The target was a DUF2255 family protein from Actinomycetes, possibly represented here by a single domain. Its binding site spanned a short strand, several loops and parts of helices, and presented aromatic side chains, exposed backbone and several arginines.

Target sequence: MVDAAGELSIAVRRPDTSLRRETPIWVVRLNDQVFVRTWYRRESGWFGAALVSGRARVRVPGLTADVTVEDVGSAAADLRAGLDDAYRRKYGSRGAGSMVTDEAAATTLRLAPERPPGL

The starting design was an 80-residue minibinder: QSVKEIRKEKAREEMREALRKFKENPSSESLIELIREVKRVFEKYGSALEESKEEFISRLSIYAAEAFRNGNMEMLEKFI

The two are predicted to dock like this:
Amino acid sequence: MVDAAGELSIAVRRPDTSLRRETPIWVVRLNDQVFVRTWYRRESGWFGAALVSGRARVRVPGLTADVTVEDVGSAAADLRAGLDDAYRRKYGSRGAGSMVTDEAAATTLRLAPERPPGL
Amino acid sequence: QSVKEIRKEKAREEMREALRKFKENPSSESLIELIREVKRVFEKYGSALEESKEEFISRLSIYAAEAFRNGNMEMLEKFI
Repeated sequence: MVDAAGELSIAVRRPDTSLRRETPIWVVRLNDQVFVRTWYRRESGWFGAALVSGRARVRVPGLTADVTVEDVGSAAADLRAGLDDAYRRKYGSRGAGSMVTDEAAATTLRLAPERPPGL
Repeated sequence: QSVKEIRKEKAREEMREALRKFKENPSSESLIELIREVKRVFEKYGSALEESKEEFISRLSIYAAEAFRNGNMEMLEKFI
């Protein structure tokens, strides 16, 4: 599902648990983990809110999920290189150019299911 | 004819000029410049613009990258 979807809608939770407005973003999968980046600055907008609450709701066609958010913008070079390649493979080497900059990579978030299956 | 509406129109004109430059020479560098120009426009005219800055820039970036990948500028032009 995530591999086929061209975009993901993310609604970050506020401290009072209400959802912020959905924002369309790119999404990649690497080693069965899901990652996103933003075009905006790390400390403001939905990205900044995500660093504070650590929780979001994400949506692609056929799937809505509550996720935890982990800041991996300072990840080791191997992870950074693998993610840059995942963006290039999914969105094209030319199309991904602005998302594989140092600035964009610094906004990398890992998304994981918030709730265990069956609960 | 309000001051807010005049500023909104000026913001759209500046965004269209940035789009025109991207269309003349589509590249990774010109995509980055388009995004930077739109960010600048939102900082300059922000109170007159009704759109969420972060949502607008995300959607713009998606449409611009798709236009670059497949050559179809239609969605990007309509968005701006």

The binder met this site mainly through its second and third helices. Each variant carried one replacement and was compared with the reference, meaning the best design up to that point. Nothing was measured in the laboratory: all structures and outcomes were computational predictions.

## Variant 1: Ile32His

Ile32, in the binder's second helix, rested against target Ser98. With Ile32His, the modelled interaction became weaker, and the starting design remained the reference. The variant could not be placed reliably on the target. A polar, planar imidazole may have been a poor substitute for an aliphatic side chain at this contact.

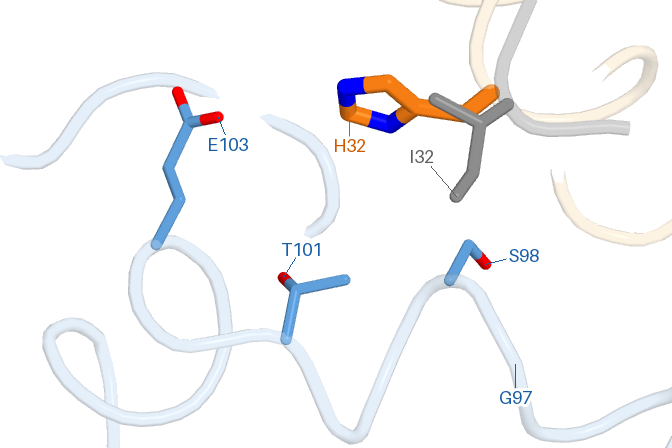
Ile32His is shown with target Gly97, Ser98, Thr101 and Glu103, with the old side chain gray, the new one orange and target residues blue, as in all close-ups. Here and below, any dashes link polar atoms that lie close in one sampled model; a bond that most other predictions lack is treated as absent in the text.

## Variant 2: Ser61Tyr

Ser61Tyr enlarged a third-helix residue that lay against target Trp39. The variant was far inferior by the score and was set aside. No dependable bound structure emerged, but a likely explanation was that the space beside the tryptophan could hold a serine and not a phenol ring.

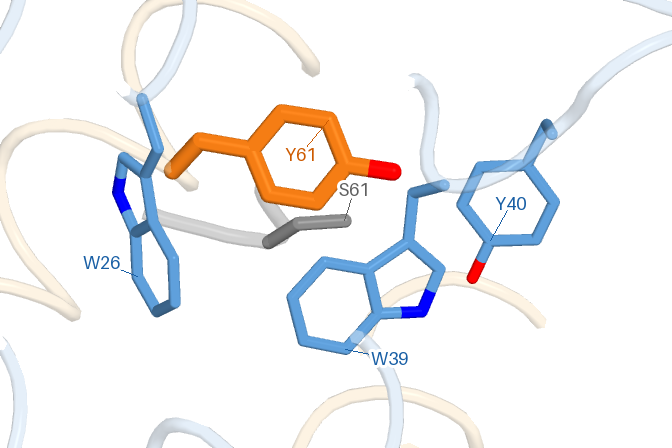
Ser61Tyr is shown beside target Trp26, Trp39 and Tyr40.

## Variant 3: Phe68Leu

Phe68, in the third helix, contacted target Arg94 and Gly95. Phe68Leu made the modelled interaction much stronger, and this variant became the reference.

Leu68 still touched Arg94 and also formed a hydrogen bond to it through the binder's backbone. Elsewhere, the backbone of binder Pro26 gained a hydrogen bond to the same arginine, and binder Ile62 reached target Trp39. The smaller, nonaromatic side chain probably allowed the binder to settle more comfortably against this part of the site.

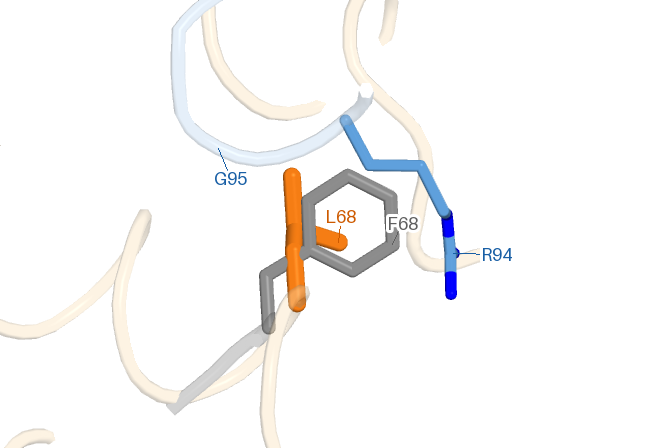
Phe68Leu is shown with target Arg94 and Gly95.

## Variant 4: Glu54Asp

Glu54Asp shortened an acidic side chain in the third helix. The glutamate formed a salt bridge with target Arg20, touched Tyr40, Gly45 and Trp46, and hydrogen-bonded to the Trp46 backbone. The score was essentially unchanged, so the reference kept Glu54.

Aspartate preserved all these contacts except the one with Tyr40, while binder Arg69 gained a hydrogen bond to the backbone of target Tyr91. Either side-chain length could apparently deliver a carboxylate to Arg20.

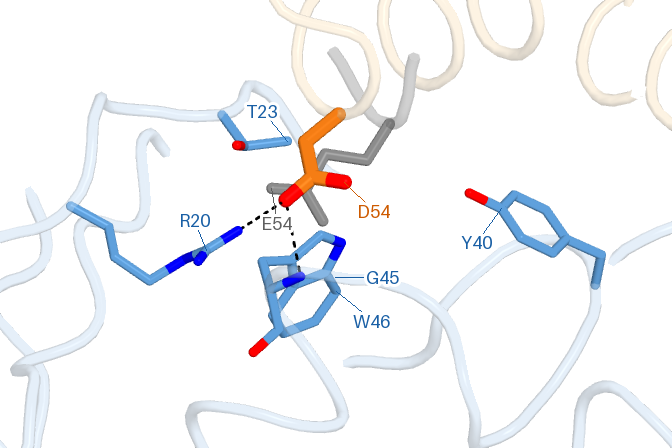
Glu54Asp is shown among target Arg20, Thr23, Tyr40, Gly45 and Trp46.

## Variant 5: Lys39Val

Lys39 of the second helix hydrogen-bonded to the backbone of target Trp39 and Tyr40 and also lay against Tyr40. After Lys39Val, the modelled interaction was much weaker, and the replacement was dropped. The bound arrangement was uncertain. Valine has no side-chain hydrogen-bonding group and is a mediocre helix former, and either property could have contributed.

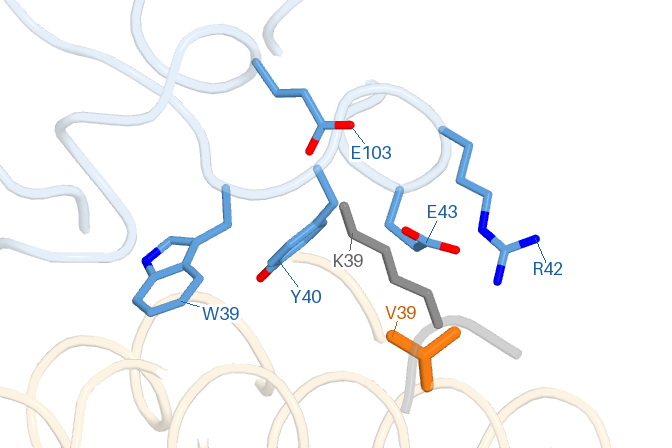
Lys39Val is shown with target Trp39, Tyr40, Arg42, Glu43 and Glu103.

## Variant 6: Ile62Leu

Ile62Leu exchanged one isomer for another in the third helix, where isoleucine touched target Glu7, Pro24, Trp26 and Trp39. By the score, this variant was greatly inferior, and Ile62 stayed.

Leucine retained the proline and both tryptophans as partners but no longer touched Glu7. That modest difference did not readily explain so large an effect. The surface may have required the particular shape of isoleucine, which branches closer to the backbone.

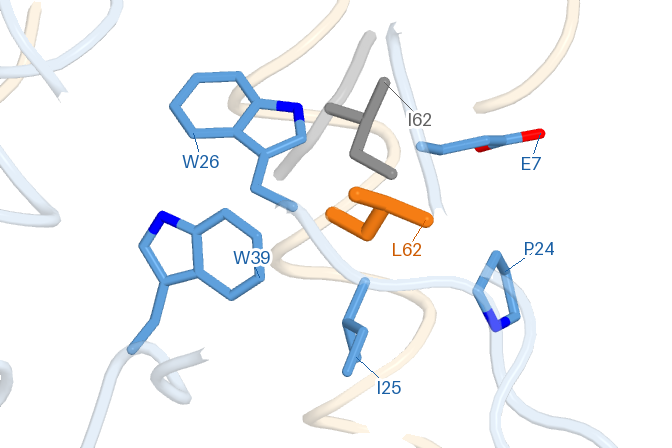
Ile62Leu is shown against target Glu7, Pro24, Ile25, Trp26 and Trp39.

## Variant 7: Leu68Gln

Binder Leu68 touched target Arg94 and bonded to it through its own backbone. Leu68Gln, which introduced a polar amide, weakened the modelled interaction and was not retained.

Glutamine still lay against Arg94, but the backbone hydrogen bonds from binder positions 68 and 26 to that arginine were both lost. A nonpolar side chain may have been better at holding this region in place.

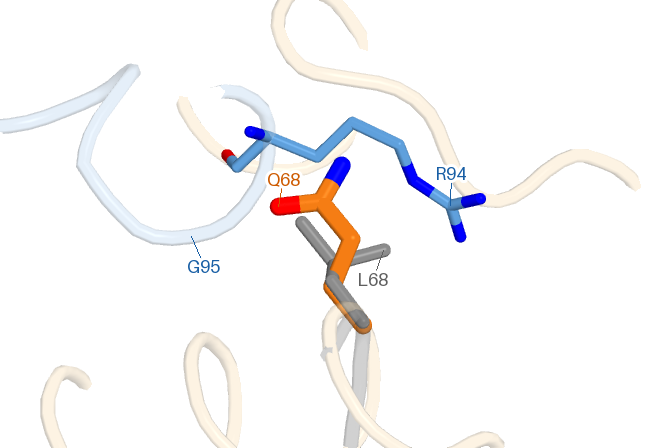
Leu68Gln is shown beside target Arg94 and Gly95.

## Variant 8: Ser27Glu

Ser27Glu placed a negative charge in the loop before the second helix, where serine only grazed target Arg94. The modelled interaction stayed about as strong, and the reference was unchanged. Glu27 found no consistent partner on the target. It probably remained in solvent, since the mere proximity of an arginine does not ensure a salt bridge.

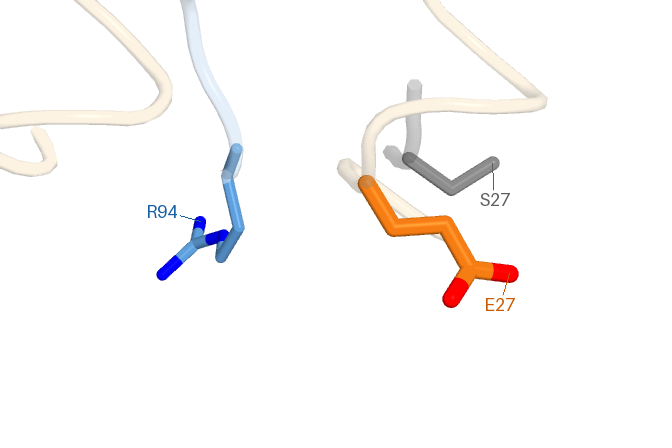
Ser27Glu is shown near target Arg94.

## Variant 9: Glu54Asn

Binder Glu54 paired with target Arg20 and contacted Tyr40, Gly45 and Trp46; Glu54Asn substituted a shorter, neutral amide. The result was far inferior by the score and was discarded.

The prediction gave no trustworthy placement from which to read contacts. However, aspartate, which is nearly the same size as asparagine, had been tolerated here. The comparison pointed to loss of the negative charge as the likely cause.

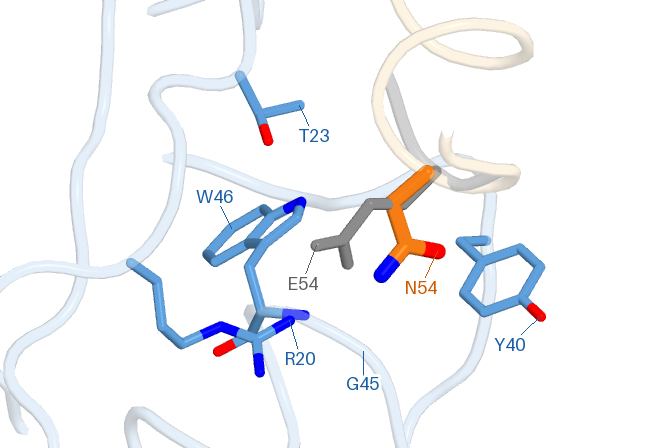
Glu54Asn is overlaid on the earlier design's pose, with target Arg20, Thr23, Tyr40, Gly45 and Trp46.

## Variant 10: Ile35Glu

In the second helix, Ile35 leaned on target Trp39. Ile35Glu left the modelled interaction much weaker, so isoleucine was kept.

The glutamate hydrogen-bonded to target Ser98 instead of touching the tryptophan. Binder Ser28 gained contact with target Arg94, while binder Glu54 lost contact with target Tyr40. The new hydrogen bond presumably could not repay the loss of nonpolar packing and the cost of partly burying a charge.

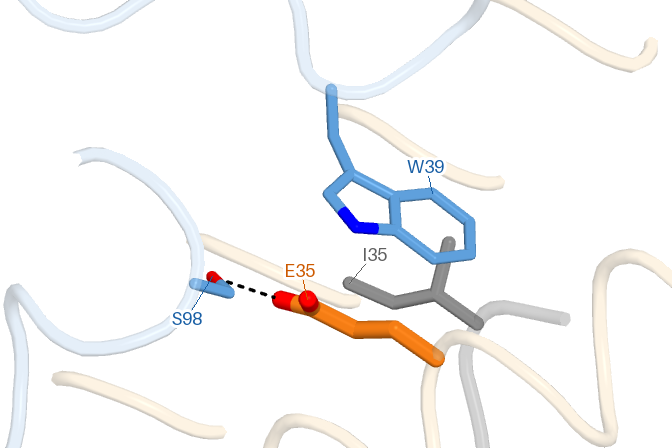
Ile35Glu is shown with target Trp39 and Ser98.

## Variant 11: Lys39Asp

Lys39Asp reversed the charge of the binder residue that touched target Tyr40 and bonded to the backbone of Trp39 and Tyr40. This variant was superior by the score and became the reference, now carrying Lys39Asp + Phe68Leu.

Asp39 gave up the bonds to the backbone but hydrogen-bonded to Tyr40 and stayed in contact with it. Binder Arg69 gained a hydrogen bond to the backbone of target Tyr91, and binder Leu68 lost its packing against target Arg94. A short hydrogen-bond acceptor seemed to suit Tyr40, and a negative charge may also have complemented the arginine-rich site.

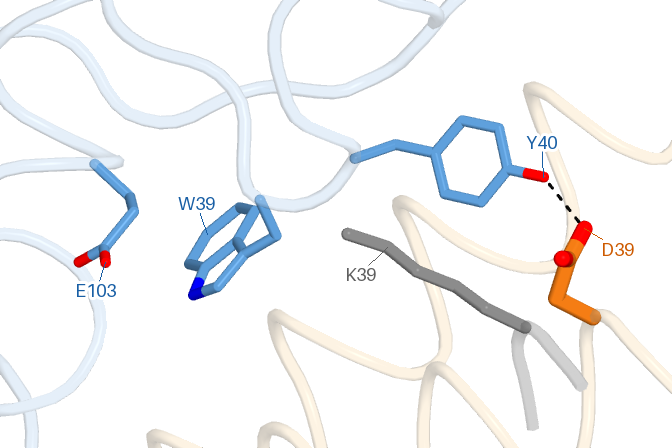
Lys39Asp is shown with target Trp39, Tyr40 and Glu103.

## Variant 12: Ile35Tyr

Ile35Tyr put an aromatic ring where the binder's isoleucine met target Trp39. The modelled interaction weakened sharply, and the reference stood. No reliable binding geometry was obtained. Taken with the glutamate variant, this suggested that the position needed a side chain both nonpolar and compact.

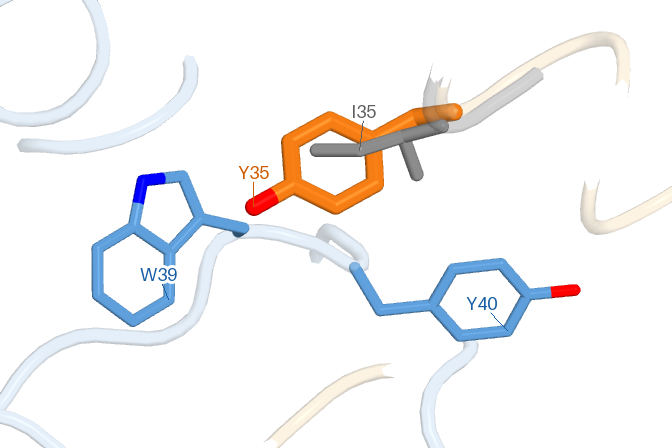
Ile35Tyr is overlaid on the earlier design's pose, beside target Trp39 and Tyr40.

## Variant 13: Ile62Gly

In the current reference, binder Ile62 touched target Glu7, Pro24, Ile25, Trp26 and Trp39. Ile62Gly, which removed the side chain altogether, was far inferior by the score and was rejected. The binder's position on the target became uncertain. Glycine probably left a gap in the hydrophobic center of the interface, and its flexibility may also have destabilized the third helix.

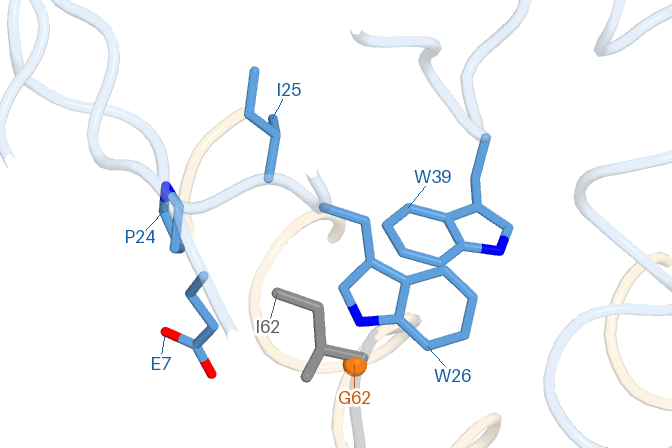
Ile62Gly is overlaid on the earlier design's pose, with target Glu7, Pro24, Ile25, Trp26 and Trp39.

## Variant 14: Arg69Trp

Arg69, in the third helix, hydrogen-bonded to the backbone of target Lys90 and Tyr91 and lay against Tyr91. With Arg69Trp, the modelled interaction became much weaker, and arginine was retained.

The complex was too uncertain for new contacts to be assigned. Arginine can offer several hydrogen-bond donors to backbone carbonyls from the end of a flexible chain, an arrangement that a rigid indole was unlikely to reproduce.

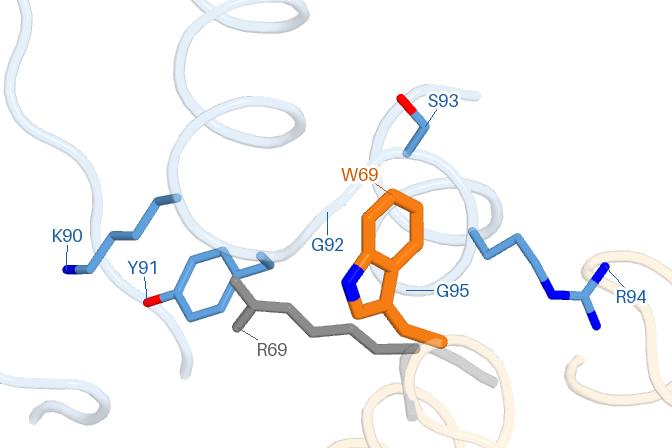
Arg69Trp is overlaid on the earlier design's pose, with the target segment from Lys90 to Gly95.

## Variant 15: Leu68Tyr

Leu68Tyr altered a binder residue whose remaining link to the target was a hydrogen bond from its backbone to Arg94. The variant proved greatly inferior by the score and was not carried forward.

Tyr68 kept that bond and added packing against Arg94, so the contacts alone did not explain the outcome. The bulky ring may have been difficult to accommodate there.

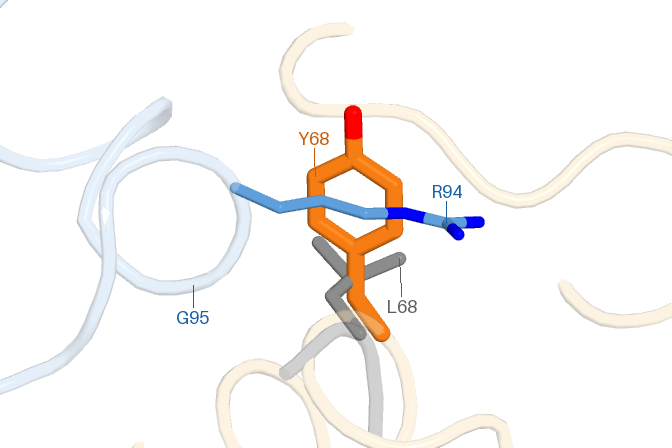
Leu68Tyr is shown with target Arg94 and Gly95.

## Variant 16: Leu68Phe

Leu68Phe restored the starting residue in place of the leucine whose backbone bonded to target Arg94. The modelled interaction was much weaker, and Leu68 remained.

Phe68 kept the bond and touched both Arg94 and Gly95. Binder Ser28 gained a hydrogen bond to the Arg94 backbone, and binder Ile57 reached target Trp39. However, binder Leu31, Ser52 and Ile62 lost contact with target Ser98, Arg21 and Ile25, respectively. These scattered changes suggested that the ring altered how the whole binder sat, and that the backbone bond alone did not account for leucine's advantage.

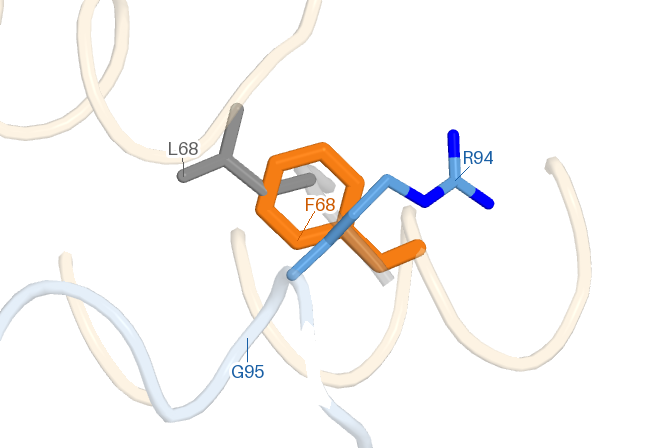
Leu68Phe is shown beside target Arg94 and Gly95.

## Variant 17: Glu54Asp

Glu54Asp was now made in the reference containing Asp39. Here binder Glu54 paired with target Arg20, touched Gly45 and Trp46, and bonded to the Trp46 backbone. The modelled interaction grew stronger, and the variant became the reference.

Asp54 preserved those contacts and added a salt bridge with target Arg42, which plausibly explained the gain. The same replacement had been neutral when the binder carried Lys39, so its value appeared to depend on the residue at that other position.

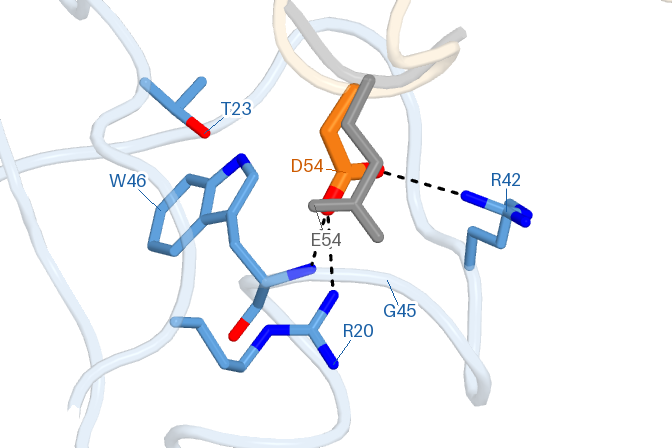
Glu54Asp is shown among target Arg20, Thr23, Arg42, Gly45 and Trp46.

## Variant 18: Lys53Arg

Lys53 of the third helix hydrogen-bonded to target Tyr40 and touched both Tyr40 and the similarly charged Arg42. Lys53Arg was about equal by the score, and lysine was kept.

Arg53 stayed against Arg42 but lost the contacts with Tyr40. The two positive charges thus remained close, and the lost contacts apparently mattered little or were offset in some way.

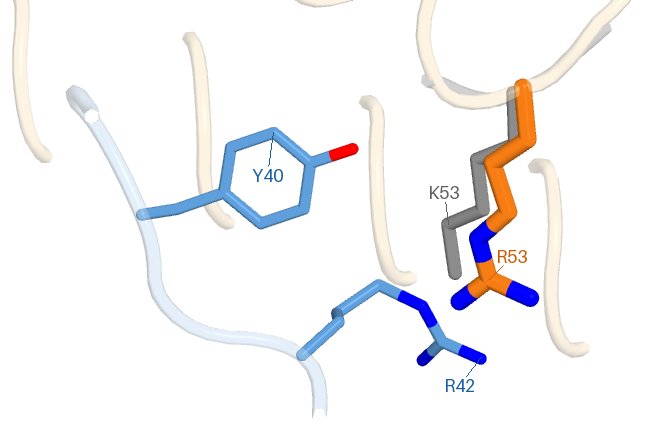
Lys53Arg is shown with target Tyr40 and Arg42.

## Variant 19: Ser28Asn

Ser28, at the start of the second helix, touched target Gly97 and Ser98 and hydrogen-bonded to the Ser98 backbone. Ser28Asn made no appreciable difference to the modelled interaction and was not adopted. Asparagine reproduced these contacts, and binder Arg69 additionally touched target Gly95. The two small polar residues seemed interchangeable here.

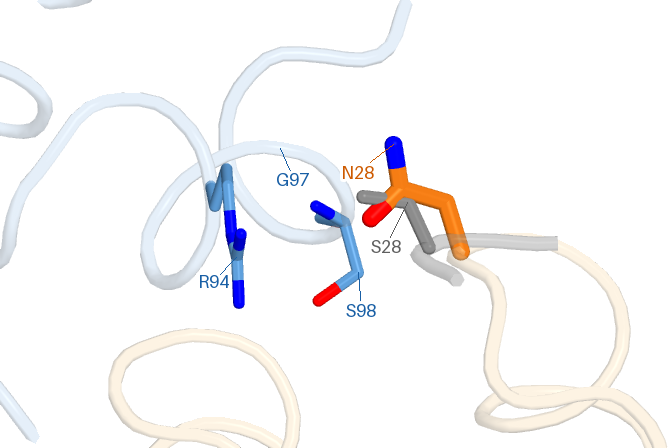
Ser28Asn is shown with target Arg94, Gly97 and Ser98.

## The resulting design

The best design overall was variant 17, Lys39Asp + Glu54Asp + Phe68Leu, which was far superior to the start by the score and had a confidently predicted interface.

Final sequence: QSVKEIRKEKAREEMREALRKFKENPSSESLIELIREVDRVFEKYGSALEESKDEFISRLSIYAAEALRNGNMEMLEKFI

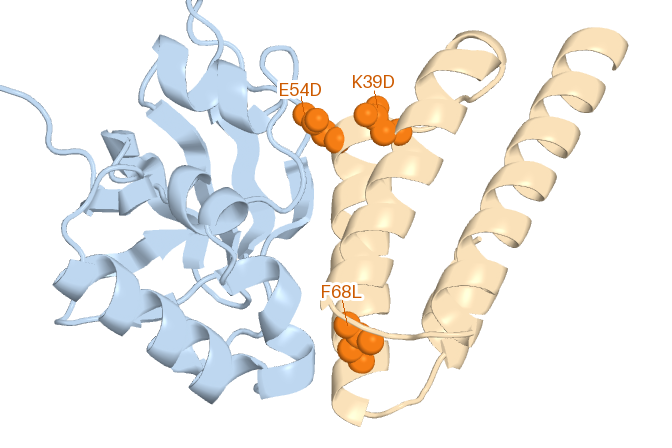
The whole final complex is shown with the target pale blue, the binder pale orange and the side chains that differ from the start as orange spheres.

The predictions favored a closely fitted, largely nonpolar center. Binder Ile62 covered target Pro24, Ile25, Trp26 and Trp39, and neither leucine nor glycine could stand in for it. Beside target Trp39, the binder did best with compact Ile35 and small Ser61; tyrosine at either position, or glutamate at 35, greatly weakened predicted binding. Against target Ser98, isoleucine was preferred to histidine at binder position 32.

Around that center, the predictions favored specific polar partners: binder Asp39 for target Tyr40, binder Asp54 for target Arg20 and Arg42, and binder Arg69 for the backbone of target Tyr91. Binder Glu55 and Arg59 formed further salt bridges with target Arg21 and Glu7, although their importance was not tested. Binder positions 27, 28 and 53 tolerated the polar replacements tried.

Near target Arg94, leucine was the favored residue at binder position 68. By these predictions, a binder should avoid aromatic rings or glutamine there, valine at 39, a neutral amide at 54 and tryptophan at 69, while preserving the shape of the side chains that face the target's Trp26 and Trp39.